Q: A methionine on a strand sits amid the binding site of our target, the copper chaperone PCu(A)C from a Gammaproteobacteria bacterium.

The target reads: MKSRNLIITSFFLVLFSLNQASAGEHITIHNAWLREAPPAIKVMAGYLQIENTSDKALILISAESSEFERIEFHLSTTKDGIARMQQQDEIVIAPNTTFTFKPGSYHLMLFNNTVPMREGKSTSIKLNFDSGDTHEFDAIVKKSDSNNAHQHHNHH

The starting minibinder reads: MEELKEELLRLLKKIKTEEEFEEFMKKFKKLSKKERDHIIAEYLFINEYKDVNEFLAKLLEREKKE

How do they meet?

A: Mainly through the binder's third helix, which covers that methionine, target Met109, and the loop after it. All structures and outcomes here are computed, with no experimental test. Each round makes one swap in the parent, the best binder so far.

Q: Is the p.His38Arg variant predicted to bind worse?

A: No, better. In the third helix, His38 hydrogen-bonds to target Glu72 and rests against His74. Arginine keeps His74, makes a salt bridge with Glu72, and reaches target Met109 and Gln87, taking over a hydrogen bond to the latter from binder Lys34. Its long, charged side chain probably suits this mixed surface. This becomes the parent.

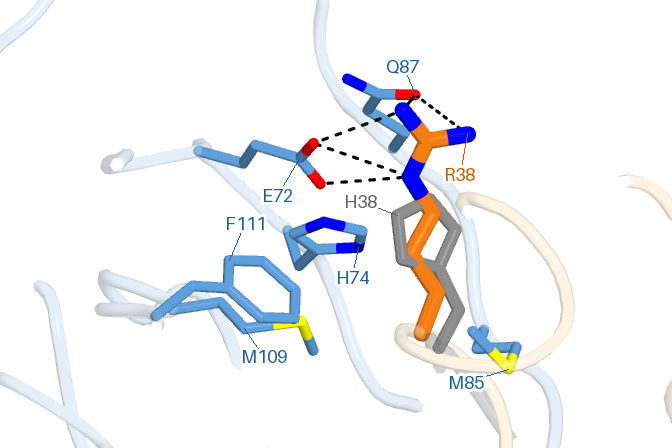
p.His38Arg near target Glu72, His74 and Gln87, with the old side chain gray, the new one orange and target residues blue. The close-ups each come from a single predicted structure, whose polar contacts are dashed; a bond that most other predictions lack is treated as absent in the text.

Q: Which way does predicted affinity move with p.Asp37Leu, next door?

A: Sharply downward. Asp37 lies against target Phe111, whereas leucine touches Val43 instead. That trade doesn't readily explain so large a loss.

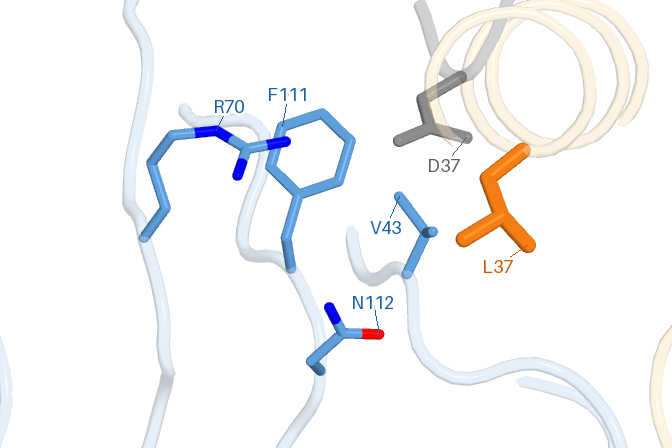
p.Asp37Leu with target Val43 and Phe111.

Q: Does p.Ile39Phe leave modelled binding unchanged?

A: No, it falls steeply. Ile39, also in the third helix, only grazes target Met85, and with phenylalanine no reliable complex emerges. The ring may be too bulky here.

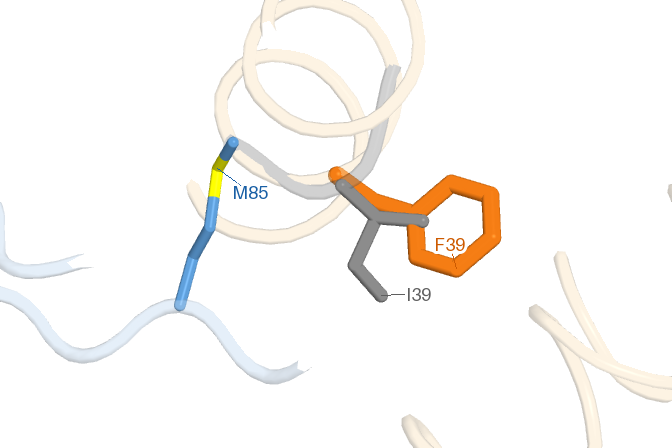
p.Ile39Phe beside target Met85.

Q: Give me a call on p.Arg38Leu: keep, cut, or indifferent?

A: Cut; predicted binding is far worse. Leucine touches target Phe111 but gives up Glu72, His74, Gln87 and Met109. A short hydrocarbon can supply neither the salt bridge nor the hydrogen bond, which likely contributes.

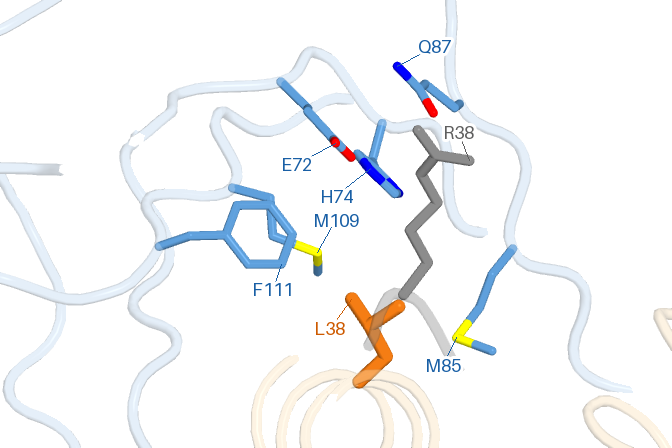
p.Arg38Leu among target Glu72, His74, Gln87 and Phe111.

Q: Should p.Glu48Tyr let the binder engage more strongly?

A: No, far less strongly in the model. Glu48, in the loop after the third helix, forms a salt bridge with target Arg35. Tyrosine removes that charge pairing, perhaps the reason its placement is uncertain.

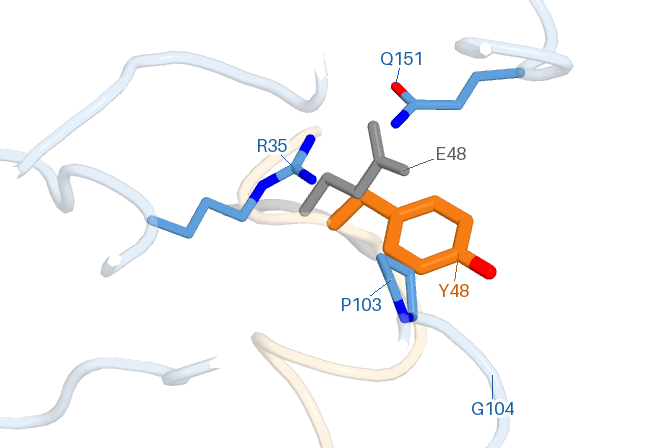
p.Glu48Tyr with target Arg35.

Q: Is p.Tyr49Ile expected to bind worse?

A: Yes, much worse. From the same loop, Tyr49 nestles against target Arg35, Ala37, Pro38 and Ile41 and hydrogen-bonds to the Val43 backbone. Isoleucine, lacking both ring and hydroxyl, yields no dependable arrangement.

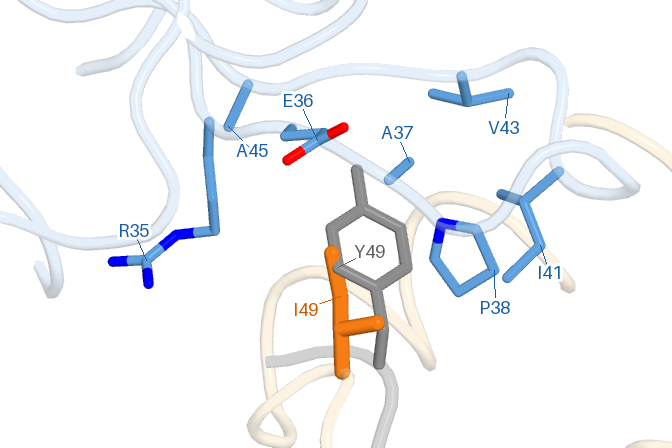
p.Tyr49Ile near target Arg35, Pro38, Ile41 and Val43.

Q: Where does predicted affinity go with p.Phe45Val?

A: Far down. In the third helix, Phe45 spans target Val43, Met44, Ala45, His107 and Met109. Valine keeps His107 and Met109 and picks up Met85, but loses the rest as the binder shifts. It seems too small to fill the space.

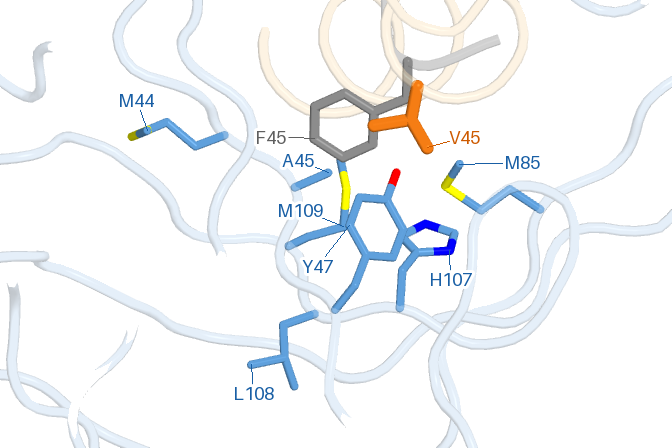
p.Phe45Val with target Met44, Ala45, His107 and Met109.

Q: Does p.Glu6Ile leave predicted binding unchanged?

A: Yes, roughly. Glu6, in the first helix, touches target Ile82 and forms a salt bridge with Arg84. Isoleucine merely leans on Arg84, so that bridge appears dispensable. The parent keeps Glu6.

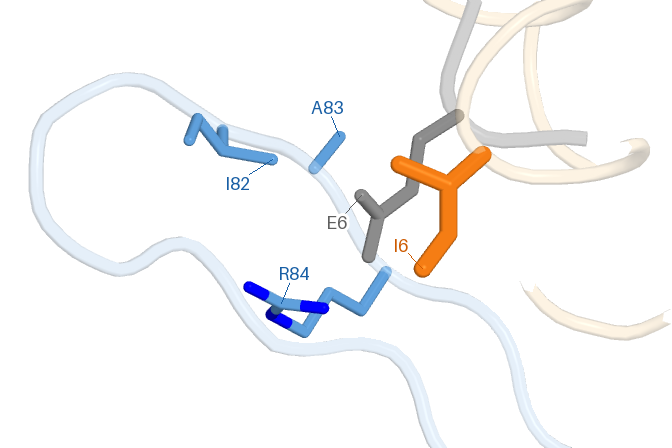
p.Glu6Ile beside target Ile82 and Arg84.

Q: Keep, cut, or indifferent on p.Ala41Asp?

A: Cut; modelled binding collapses. Ala41 tucks the third helix against target Val43 and Met109. Aspartate gives no trustworthy complex, plausibly because it brings extra size and charge to a snug, greasy spot.

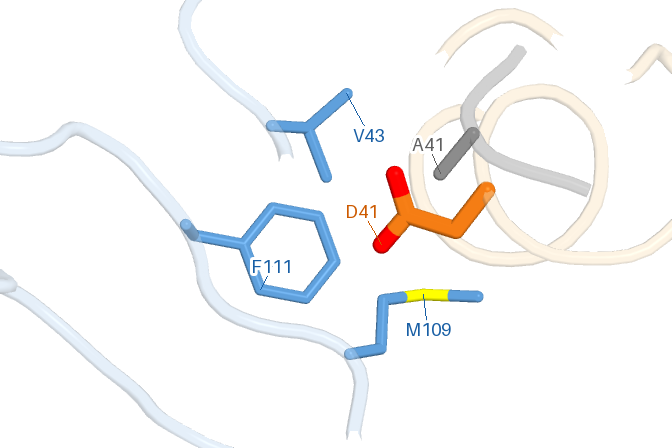
p.Ala41Asp overlaid on the parent's pose, near target Val43 and Met109.

Q: Will p.Glu42Asp, one residue along, strengthen predicted engagement?

A: No, it weakens it greatly. Glu42 hydrogen-bonds to target Ser76 and His107 and lies against Met85. Aspartate has the same charge yet finds no convincing placement; being one carbon shorter, it may not reach.

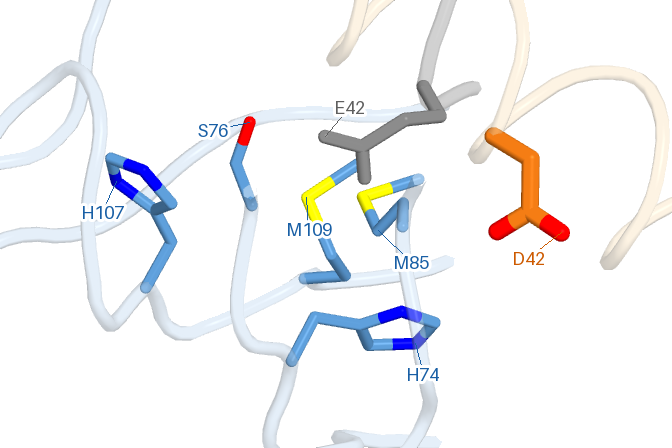
p.Glu42Asp with target Ser76, Met85 and His107.

Q: Is p.Arg38Lys predicted to bind worse?

A: Yes, far worse. Lysine retains the salt bridge to target Glu72 and touches Phe111, but loses His74, Gln87 and Met109. Binder Glu42 also loses its hydrogen bonds. Charge alone is apparently insufficient, and arginine's broad tip may be what ties these partners together.

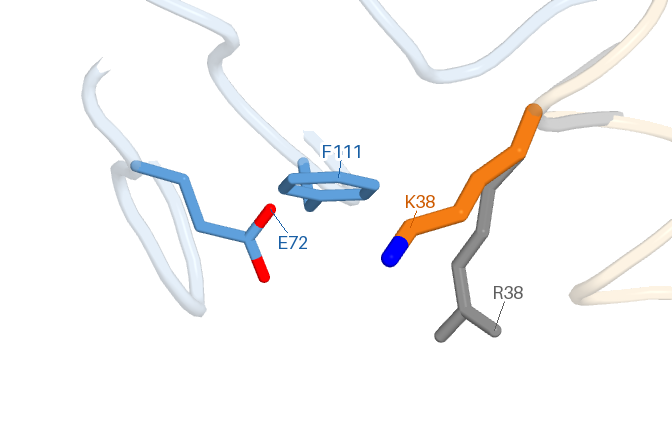
p.Arg38Lys with target Glu72 and Phe111, the old binder overlaid on the new pose.

Q: Which direction does computed affinity take with p.Lys34Ala?

A: Nowhere; it stays about level. Lys34, in the third helix, only brushes target Arg70, as does alanine, so the long side chain seems to add little. The parent stands.

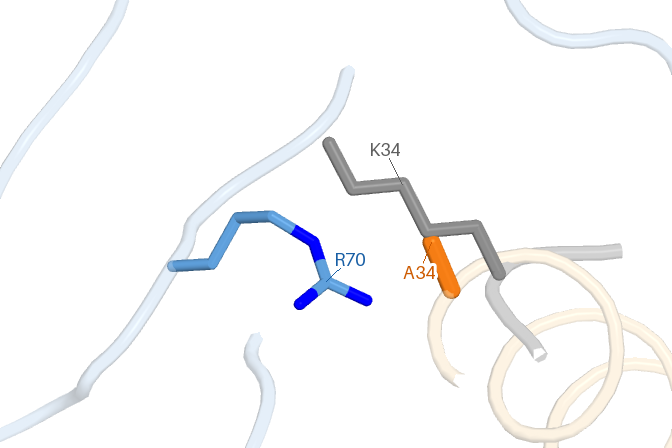
p.Lys34Ala beside target Arg70.

Q: Does p.Phe45Gln leave modelled binding as it is?

A: No, it drops heavily, and the binder's position becomes uncertain. A flexible polar amide is probably a poor substitute for a ring against target Val43, Met44 and Met109.

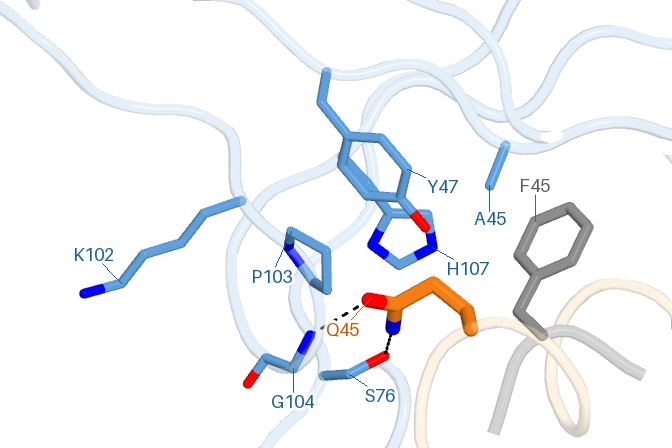
p.Phe45Gln with target Ala45, Tyr47 and His107.

Q: Your call on p.Glu42Lys?

A: Cut; predicted binding is much poorer, with no reliable complex. Lysine reverses the charge and cannot accept hydrogen bonds from target Ser76 or His107. Together with aspartate's result, this suggests both length and chemistry matter.

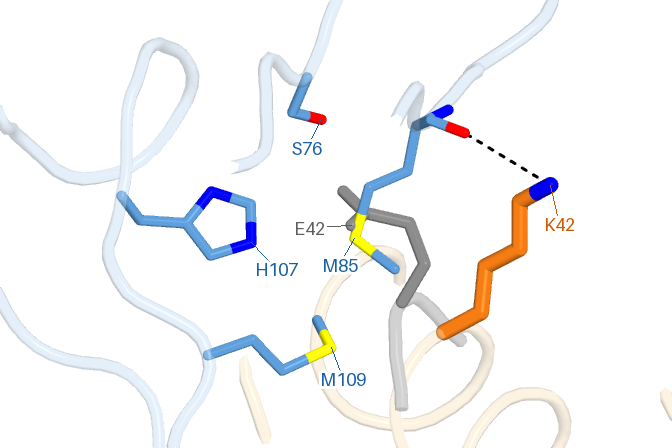
p.Glu42Lys near target Ser76 and His107.

Q: Should p.Lys34His make the binder engage more strongly?

A: No, far less strongly, by prediction. Histidine leaves target Arg70 for Phe111, and the binder shifts, losing its Asp37 contact with Phe111 and its Leu9 contact with Met85. Since alanine is tolerated, the ring is a likelier cause than the missing lysine.

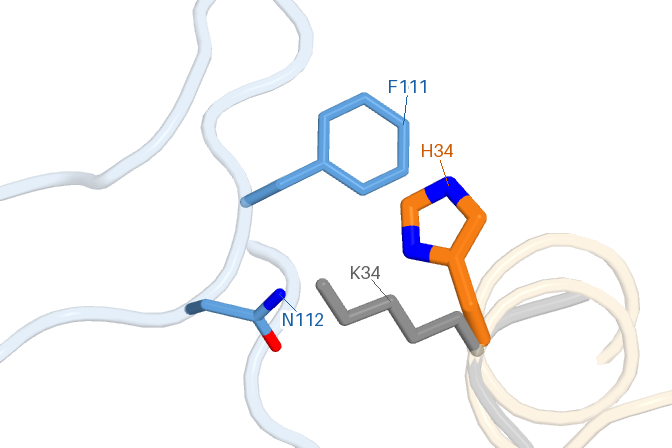
p.Lys34His with target Phe111 and Asn112, the old binder overlaid on the new pose.

Q: Is p.Ala41Met expected to bind worse?

A: Yes, by a wide margin, and no credible arrangement appears. Methionine is hydrophobic like target Val43 and Met109, so this result and aspartate's point to a lack of room.

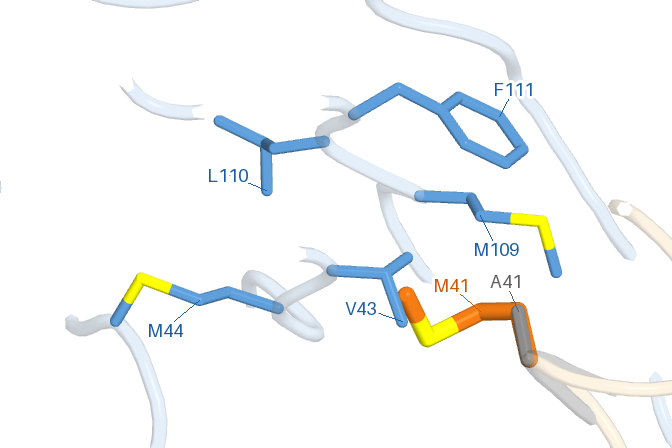
p.Ala41Met overlaid on the parent's pose, near target Val43, Met109 and Phe111.

Q: Which way does predicted affinity move with p.Tyr49His?

A: Steeply downward, with the placement in doubt. Histidine offers a ring, but is probably too short to both cover target Pro38 and Ile41 and reach the Val43 backbone as tyrosine does.

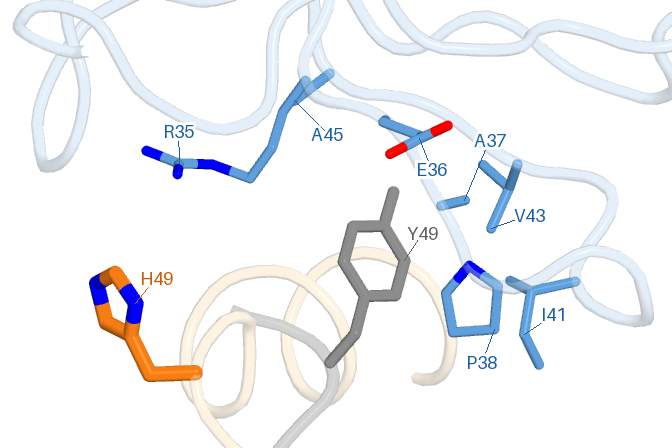
p.Tyr49His overlaid on the parent's pose, near target Pro38, Ile41 and Val43.

Q: Does p.Leu9Phe leave modelled binding unchanged?

A: No, it goes up. In the first helix, Leu9 touches target Met85; phenylalanine covers both Met85 and Ala83. Binder Glu42 loses its hydrogen bond to target Ser76 but gains Met109, and binder Leu44 meets target Ile41. The wider nonpolar contact plausibly accounts for the gain. This is the new parent.

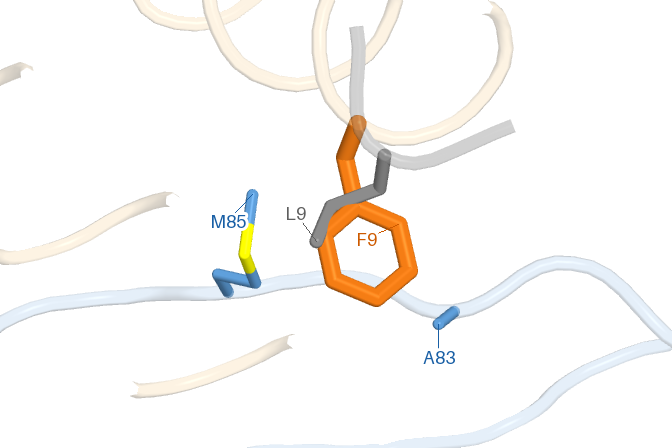
p.Leu9Phe with target Ala83 and Met85.

Q: Keep, cut, or indifferent on p.Phe45Trp?

A: Cut; predicted binding worsens greatly. Tryptophan keeps target Ala45 and gains Met85, but loses Val43, Met44, His107 and Met109. The binder shifts, and its Phe9 comes off target Ala83 and Met85. The larger ring seems not to fit.

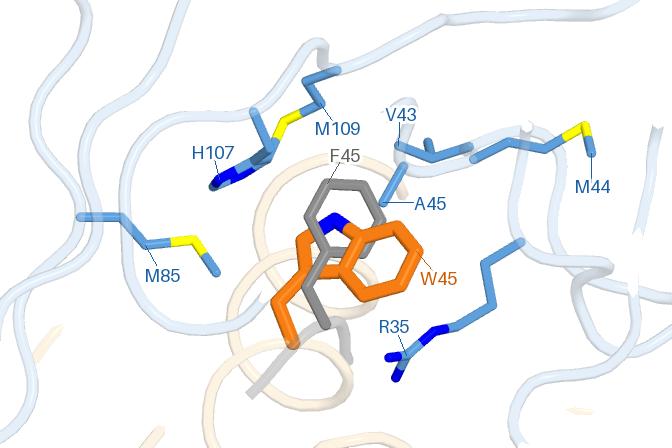
p.Phe45Trp among target Val43, Ala45, Met85 and Met109.

Q: Which design comes out best overall?

A: The one carrying p.His38Arg and p.Leu9Phe, predicted to bind far better than the start, with a confidently modelled interface.

Its sequence is: MEELKEELFRLLKKIKTEEEFEEFMKKFKKLSKKERDRIIAEYLFINEYKDVNEFLAKLLEREKKE

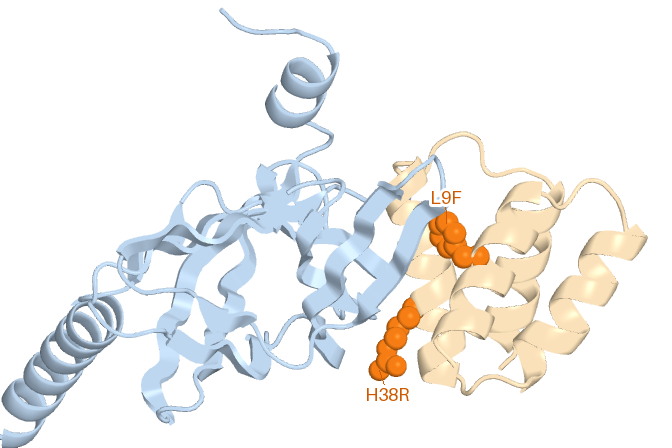
The final complex, with the target pale blue, the binder pale orange and the side chains changed from the start as orange spheres.

Q: What does this target want from a binder?

A: The predictions favor a closely fitted nonpolar center: a small Ala41 and the ring of Phe45 on the binder, over target Val43 and Met109. Binder Phe9 extends that packing to target Ala83 and Met85, while binder Tyr49 covers the target's Pro38 loop and bonds to its Val43 backbone.

Around these, they favor long charged side chains: binder Arg38 for target Glu72 and Gln87, binder Glu42 for target His107, and binder Glu48 for target Arg35. Binder positions 6 and 34 look more forgiving, accepting isoleucine and alanine respectively.

They disfavor added bulk at binder positions 39 and 41, histidine at 34, leucine at 37, and resizing the ring at 45. Even close substitutes, lysine at 38 or aspartate at 42, are predicted to cost heavily.